# Substitutions in a nanobody against ribosomal protein bS18 alanine N-acetyltransferase

Target, the bacterial [ribosomal protein bS18]-alanine N-acetyltransferase: MEAGDIDEVLEIERESFPKPWTRPMFEGELKNPVAFSYTLTLRPREGVVEIGGYCVLWVVHGEGHILNIAVNPKYRGKGVATRLLSLMLALMKRNMVYEVFLEVRVSNEVARGLYRKFGFRESFVRKNYYGDEDAIVMVLDL

Starting nanobody, numbered sequentially like the target: QVQLQESGGGLVQPGGSLRLSCAASGTDDDDFPTGWYRQAPGKERELVASILLSGRTVYAESVEGRFTISRDNVKNTLYLQMNSLKPEDTAMYYCRDYPKHSWGQGTQVTVSS

In silico complex, binder last:
């Protein structure tokens, strides 16, 4: 992810989450030494490049944390989330990560189901994490 | 949105000690991972110390044995105890609440005779 991608990322972010990340939050992670920010780009036709999805993750001394993952609504149902998760986990393995964490809204059954298919297990609850809802912390051992 | 305020920086002689504080507001979760980072003039920002989600503490090699990170979950405050300070520890120090903040202004630590 480059600074020039953030406008397109913010459009997807606003359509994907009840409390979307802001521009300063994405820019802040671009400057974060433990953060990795990726876009998955797609070429639907010649001369056209679009963001199919994006992610932000942290790697800190053997622990990985998936902070944000979203799919462009235009490309839902095409395996983009699965590709992003696979790429993030491969990166984390290369960086000697042995545990991966994420938070997900208790109400987000679709995302929780996807993470379980990757082998994430539900571990504990962070009360009021989102301000309007609890988070379930999910863990994957690598 | 969580708001973070760094404090406790200052001017200190080599071999001296400082204790940095980071007050977090807008969170009531005792298990939030937090970390301390620093940036020296002309250098990239680096991780100094972190409390991981597992509860483990980790340190940059350059500060291990000299610095201690801790968190008071009742006060929702992160601390960095810095002992045996060296001129190379001179930097702007930042805390960061995982996962969703812009960088704050930080607190300056200057180690000079």
């Amino acid at each position: 992810m480059e600074a020039g991608d953030i406008d397109e990322v913010l459009e997807i972010e606003r359509e994907s989450f009840p409390k979307p990340w802001t521009r300063p939050m994405f820019e802040g992670e671009l400057k974060n030494p433990v953060a990795f920010s990726y876009t998955l780009t797609l070429r639907p036709r010649e001369g056209v490049v679009e963001i199919g999805g994006y992610c932000v993750l942290w790697v800190v001394h053997g622990e990985g944390h998936i902070l944000n993952i979203a799919v462009n609504p235009k490309y839902r149902g095409k395996g983009v989330a699965t590709r992003l998760l696979s790429l993030m986990l491969a990166l984390m393995k290369r960086n000697m990560v042995y545990e991966v964490f994420l938070e997900v809204r208790v109400s987000n059954e679709v995302a929780r189901g996807l993470y379980r298919k990757f082998g994430f297990r539900e571990s504990f609850v962070r009360k009021n994490y989102y301000g309007d809802e609890d988070a379930i912390v999910m863990v994957l051992d690598l | 949105q969580v708001q973070l305020q760094e404090s406790g920086g200052g001017l200190v002689q080599p071999g001296g000690s400082l204790r940095l504080s980071c007050a977090a507001s807008g969170t009531d979760d005792d298990d939030f991972p937090t970390g301390w980072y620093r940036q020296a003039p002309g250098k990239e920002r680096e991780l100094v110390a972190s409390i991981l989600l597992s509860g483990r503490t980790v340190y940059a090699e350059s500060v291990e044995g000299r610095f201690t990170i801790s968190r008071d979950n009742v006060k929702n405050t992160l601390y960095l105890q810095m002992n045996s300070l060296k001129p190379e520890d001179t930097a702007m120090y930042y805390c960061r609440d995982y996962p969703k903040h812009s960088w704050g202004q930080g607190t300056q630590v200057t180690v000079s005779s």

All structures and changes in binding described here come from computation, not measurement.

## Ala32, Met59, Ser98 and Asn99

The starting nanobody, the first template, receives alanine in place of Phe32, methionine in place of Tyr59, serine in place of Tyr98 and asparagine in place of Pro99. Phe32, in CDR1, rests on target Arg126, and Tyr59, in CDR2, grazes target His61. In CDR3, Tyr98 hydrogen-bonds to target His65 and joins Pro99 against target Leu67.

The variant is predicted to bind far more weakly and is dropped. It has no reliable pose, perhaps because so much ring surface disappears at once.

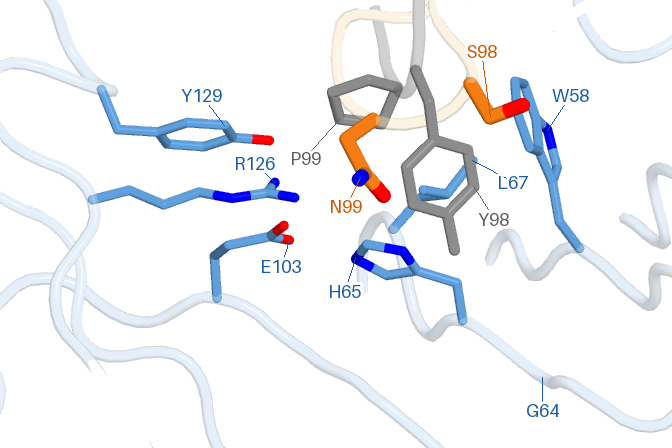
Ser98 and Asn99 overlaid on the template's pose near target His65 and Leu67, with old side chains gray, new ones orange and target residues blue. Only one of the repeated predictions is pictured each time, with dashes for its possible hydrogen bonds; the description keeps to bonds found in a majority of the models.

## Arg50 and Ala54

CDR2 takes arginine in place of Ser50, which brushes target Val60, and alanine in place of Ser54, which hydrogen-bonds to target Glu63.

The pair is predicted to destabilize the complex greatly, so the template stays. No placement is convincing. Alanine lacks the bonding hydroxyl, and arginine may crowd a site that held a small residue.

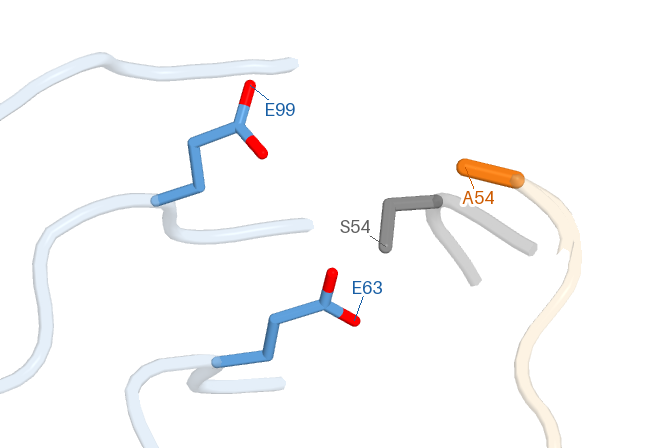
Ala54 overlaid on the template's pose beside target Glu63 and Glu99.

## Gln53 and Lys56

This variant has glutamine in place of Leu53 and lysine in place of Arg56. Leu53 lies against target His65 and Phe101, its backbone bonded to target Glu63, while Arg56 hydrogen-bonds to the target's Tyr98.

Predicted binding is much weaker, and neither change is kept. The pose is uncertain, but a polar amide may be a poor partner for those rings, and lysine may miss arginine's hydrogen bond.

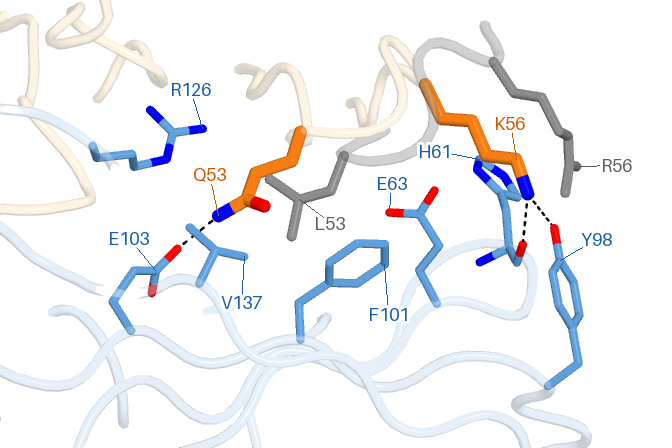
Gln53 and Lys56 with target Glu63, Tyr98 and Phe101.

## Gln32 and Met53

Here the nanobody has glutamine in place of Phe32, which leans on target Arg126, and methionine in place of Leu53, which meets target Glu63, His65 and Phe101.

The variant is predicted to bind more tightly and becomes the template. Gln32 finds no lasting partner, while Met53 preserves leucine's contacts. A flexible nonpolar chain may fit the rings better, though the contacts do not explain the gain.

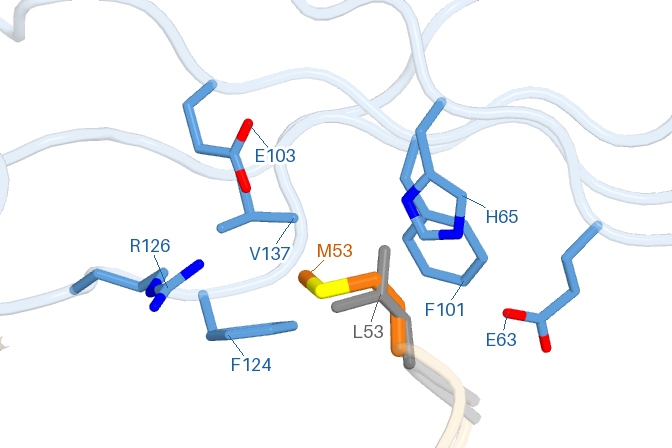
Met53 among target Glu63, His65 and Phe101.

## Lys33 and Lys96

The substitutions are lysine in place of Pro33, a CDR1 residue with no steady contact, and lysine in place of Arg96, which forms a salt bridge from CDR3 to target Glu29.

Together they are predicted to destabilize the complex severely, and both are discarded. No dependable pose emerges. Since position 96 keeps its charge, simple loss of attraction to Glu29 is an unlikely cause.

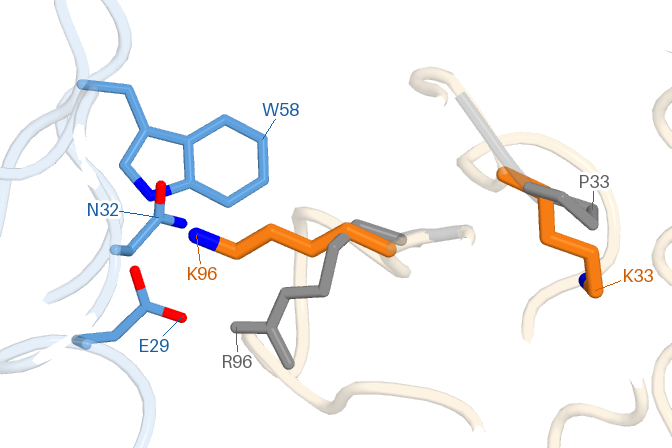
Lys33 and Lys96 overlaid on the template's pose near target Glu29 and Trp58.

## Asn31 and Tyr54

Asparagine in place of Asp31, which has no stable partner, accompanies tyrosine in place of Ser54, which hydrogen-bonds to target Glu63.

The template is retained, as this variant is predicted to bind much more weakly. It cannot be placed with confidence. The larger ring may be awkward in this template, but the substitutions are not tested separately.

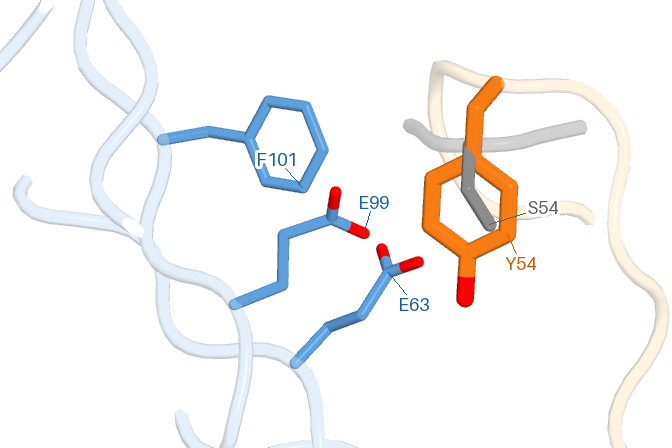
Tyr54 overlaid on the template's pose beside target Glu63, Glu99 and Phe101.

## Lys30 and Ile52

The variant carries lysine in place of Asp30, which skims the target stretch from Arg126 to Tyr129, and isoleucine in place of Leu52, which sits against target Val60 and Glu63.

A large loss of stability is predicted, with no settled pose, and the pair is rejected. Lysine may be repelled by target Arg126 and Lys127, while isoleucine's branch near the backbone may spoil a close fit.

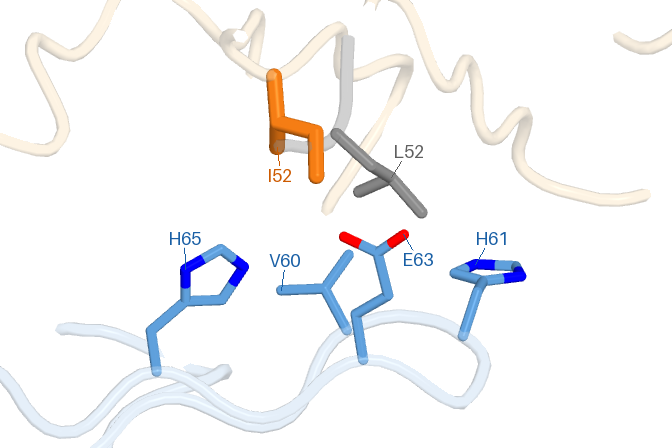
Ile52 overlaid on the template's pose near target Val60 and Glu63.

## Glu98 and Tyr99

CDR3 receives glutamate in place of Tyr98 and tyrosine in place of Pro99. The old tyrosine covers target Trp58 and His65, hydrogen-bonding to the latter, and the proline touches target Leu67.

This combination is predicted to bind far more weakly and goes no further. Its pose is unresolved. Plausibly nothing takes over the packing of Tyr98, and the loop may also miss proline's rigidity.

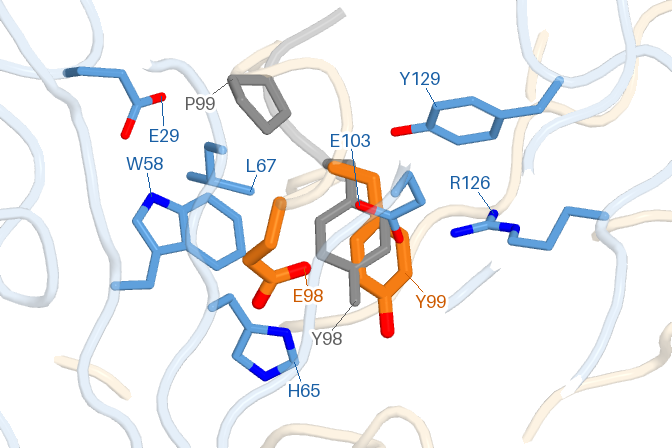
Glu98 and Tyr99 overlaid on the template's pose near target Trp58, His65 and Leu67.

## Ser58 and Arg100

The nanobody takes serine in place of Val58, a CDR2 residue lying on target His61, and arginine in place of Lys100, a CDR3 residue that just reaches target Tyr129.

The modelled complex is greatly destabilized, leaving the template unchanged. No trustworthy pose is found. Serine offers the histidine less nonpolar surface, although arginine could also contribute.

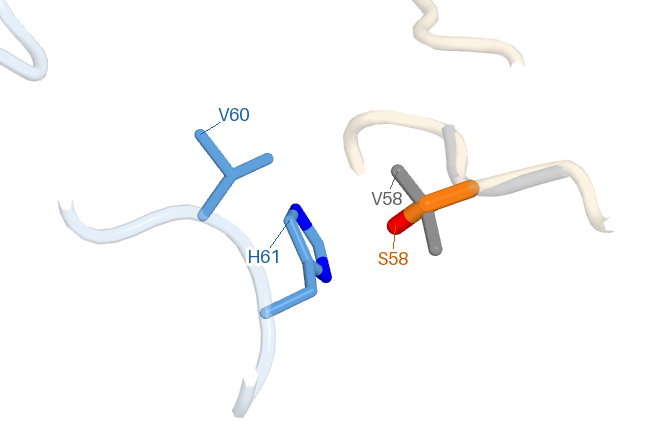
Ser58 overlaid on the template's pose beside target Val60 and His61.

## Arg98 and Asn102

Arginine in place of Tyr98, the partner of target Trp58 and His65, is paired with asparagine in place of Ser102, which grazes target Pro24.

Much weaker binding is predicted, and the variant is set aside. Its placement is doubtful. From this position, arginine may be unable to reproduce the tyrosine's packing.

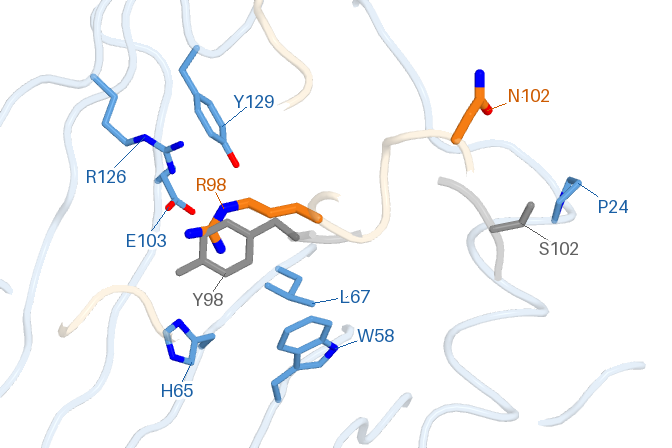
Arg98 and Asn102 with target Pro24, Trp58 and His65.

## Lys52, Asp53, Tyr54 and Asn98

This variant combines lysine in place of Leu52, aspartate in place of Met53, tyrosine in place of Ser54 and asparagine in place of Tyr98. The old CDR2 residues gather around target Val60, Glu63, His65 and Phe101, and Tyr98 rests on target Trp58 and His65.

It is predicted to destabilize the complex heavily and is not adopted. No clear binding mode remains. Charges replace nonpolar packing, and Asp53 may also repel target Glu63.

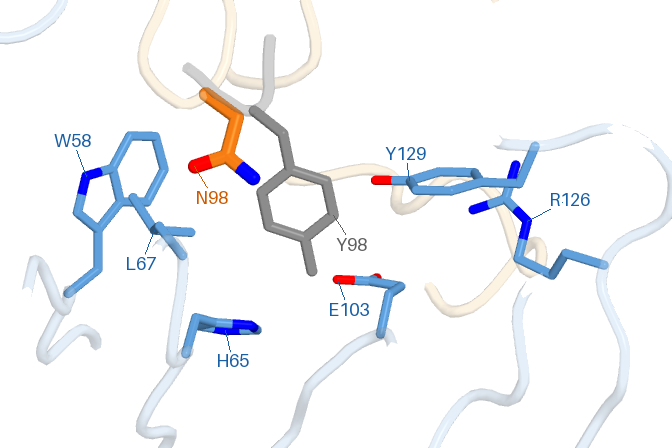
Asn98 near target Trp58, His65 and Leu67.

## Asn31, Phe32, Arg33 and Asp98

CDR1 receives asparagine in place of Asp31, phenylalanine in place of Gln32 and arginine in place of Pro33, all positions without steady contacts. CDR3 receives aspartate in place of Tyr98, which engages target Trp58 and His65.

The variant is predicted to bind more tightly, and it is the new template. Arg33 lies along target Trp58, His65 and Leu67, hydrogen-bonds to His65 and forms a salt bridge with target Glu103, despite the like charge of target Arg126 nearby. Phe32 returns to Arg126, Asp98 hydrogen-bonds to target Tyr129, and Asn31 stays free. Elsewhere, Ser54 loses its bond to target Glu63, Met53 packs against that glutamate, and Lys100 meets target Met25.

Arg33 appears to inherit the tyrosine's role, which could explain why earlier variants, lacking this arginine, fare badly without Tyr98. No substitution is isolated, however.

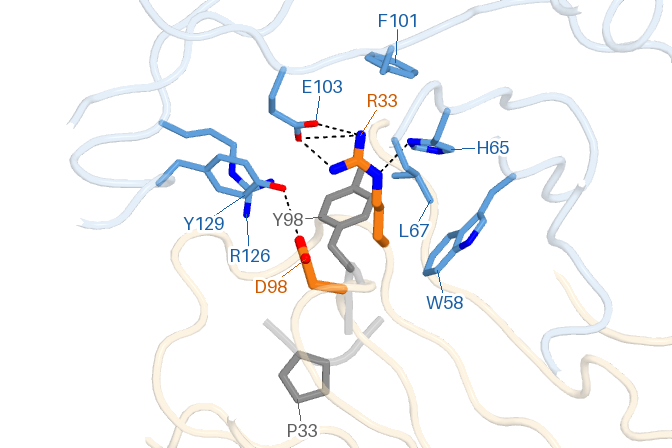
Arg33 and Asp98 near target Trp58, His65, Glu103 and Tyr129, with the previous template overlaid on the new pose.

## Tyr54 and Lys96

The variant has tyrosine in place of Ser54, now only brushing target Glu63, and lysine in place of Arg96, the salt-bridge partner of target Glu29.

The pair is predicted to stabilize the complex and is carried forward. Tyr54 settles against target Glu99 and Phe101, and Lys96 maintains the bridge. Both appeared earlier in much poorer variants, so context seems decisive: Ser54 now has no hydrogen bond to sacrifice, and Lys96 has Arg33 for company instead of Lys33.

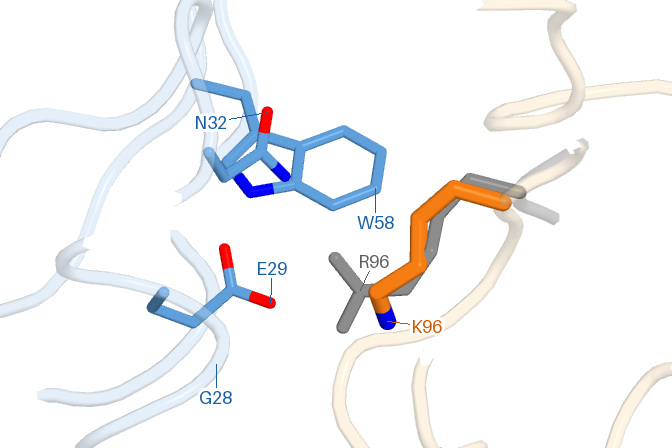
Lys96 with target Glu29 and Trp58.

## Trp54 and Ile59

CDR2 takes tryptophan in place of Tyr54, which contacts target Glu99 and Phe101, and isoleucine in place of Tyr59, which grazes target His61.

Predicted binding is essentially unchanged, so the template stands. Trp54 keeps the packing, extends it to target Phe124 and hydrogen-bonds to Glu99. Asp30 gains a backbone hydrogen bond with target Arg126, while Ile59 has no steady contact. The added contacts bring no evident net benefit.

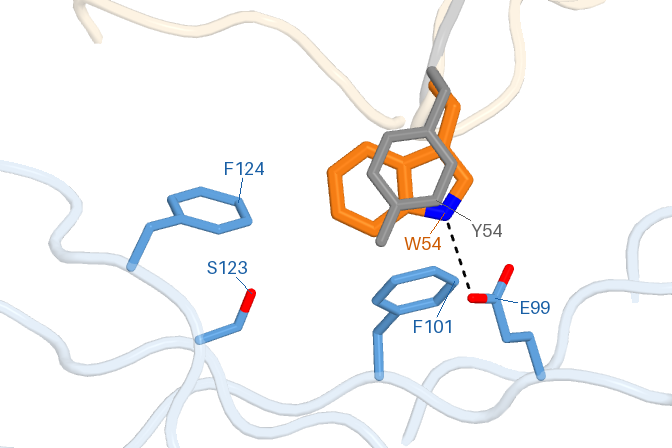
Trp54 beside target Glu99, Phe101 and Phe124.

## Tyr56 and Thr59

Tyrosine in place of Arg56 accompanies threonine in place of Tyr59. The old residues only lightly touch the target, at its Tyr98 and His61 respectively.

The variant is predicted to bind far more weakly and is abandoned. Tyr56 lies on target Val60 and His61, Thr59 is free, and the nanobody shifts. Phe32 gains target His65, Phe101 and Val137, but Lys96 loses target Glu29, Tyr54 leaves target Phe101, and framework Arg45 leaves the target's Pro33. The new packing probably costs better contacts elsewhere.

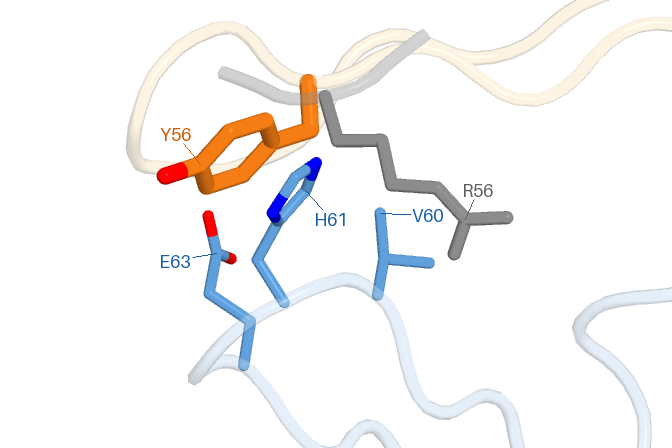
Tyr56 near target Val60 and His61, with the template overlaid on the new pose.

## Tyr28 and Tyr32

CDR1 receives tyrosine in place of Asp28, which skims target Lys127 to Tyr129, and tyrosine in place of Phe32, which rests on target Phe124 and Arg126.

The predicted stability of the complex hardly moves, and the template is kept. Tyr28 makes no lasting contact, and Tyr32 packs as phenylalanine does, suggesting that the hydroxyl adds little.

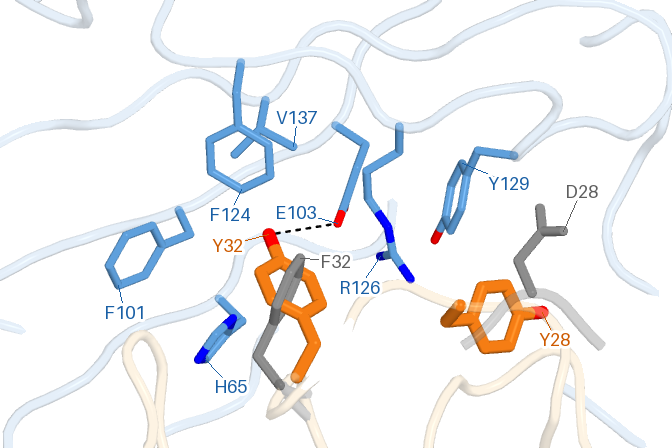
Tyr28 and Tyr32 with target Phe124, Arg126 and Tyr129.

## What the predictions favor

The best design carries Asn31, Arg33, Met53, Tyr54, Lys96 and Asp98. It has a confidently modelled interface and is predicted to bind far more tightly than the starting nanobody.

Its sequence: QVQLQESGGGLVQPGGSLRLSCAASGTDDDNFRTGWYRQAPGKERELVASILMYGRTVYAESVEGRFTISRDNVKNTLYLQMNSLKPEDTAMYYCKDDPKHSWGQGTQVTVSS

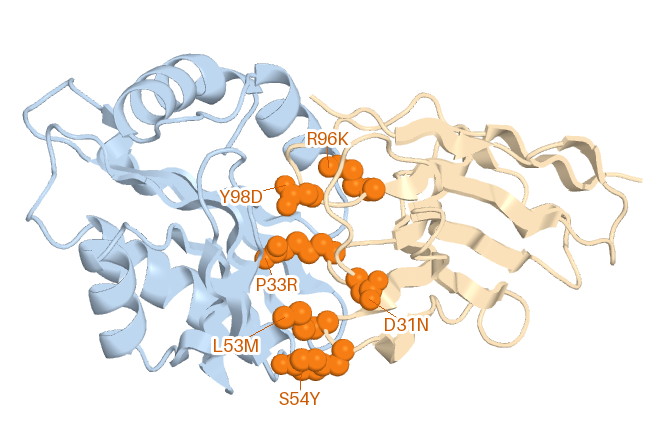
The final complex, with the target pale blue, the nanobody pale orange and side chains that differ from the start as orange spheres.

The predictions favor a long or aromatic side chain over target Trp58, His65 and Leu67. Nanobody Arg33, introduced with Asp98, fills this site and also reaches target Glu103. Position 96 supplies a positive charge for target Glu29, with Pro99 packing alongside.

In CDR2, the favored arrangement has nonpolar Leu52, Met53 and Val58 against target Val60, Phe101 and His61 respectively, and, once Arg33 is present, an aromatic ring at 54. In CDR1, Asp30 pairs with target Arg126, and phenylalanine or tyrosine suits position 32, although a ring there is not essential. Framework Tyr37, Arg45, Leu47 and Trp103, all untested, cover target Gly28 and Asn32 to Val34.

The predictions discourage removing nanobody Tyr98 without replacing its packing, putting polar or charged residues at 52, 53 or 58, reversing the charge at 30, and adding bulk at 56. Each warning rests on combined substitutions, and a residue disfavored in one template may suit another.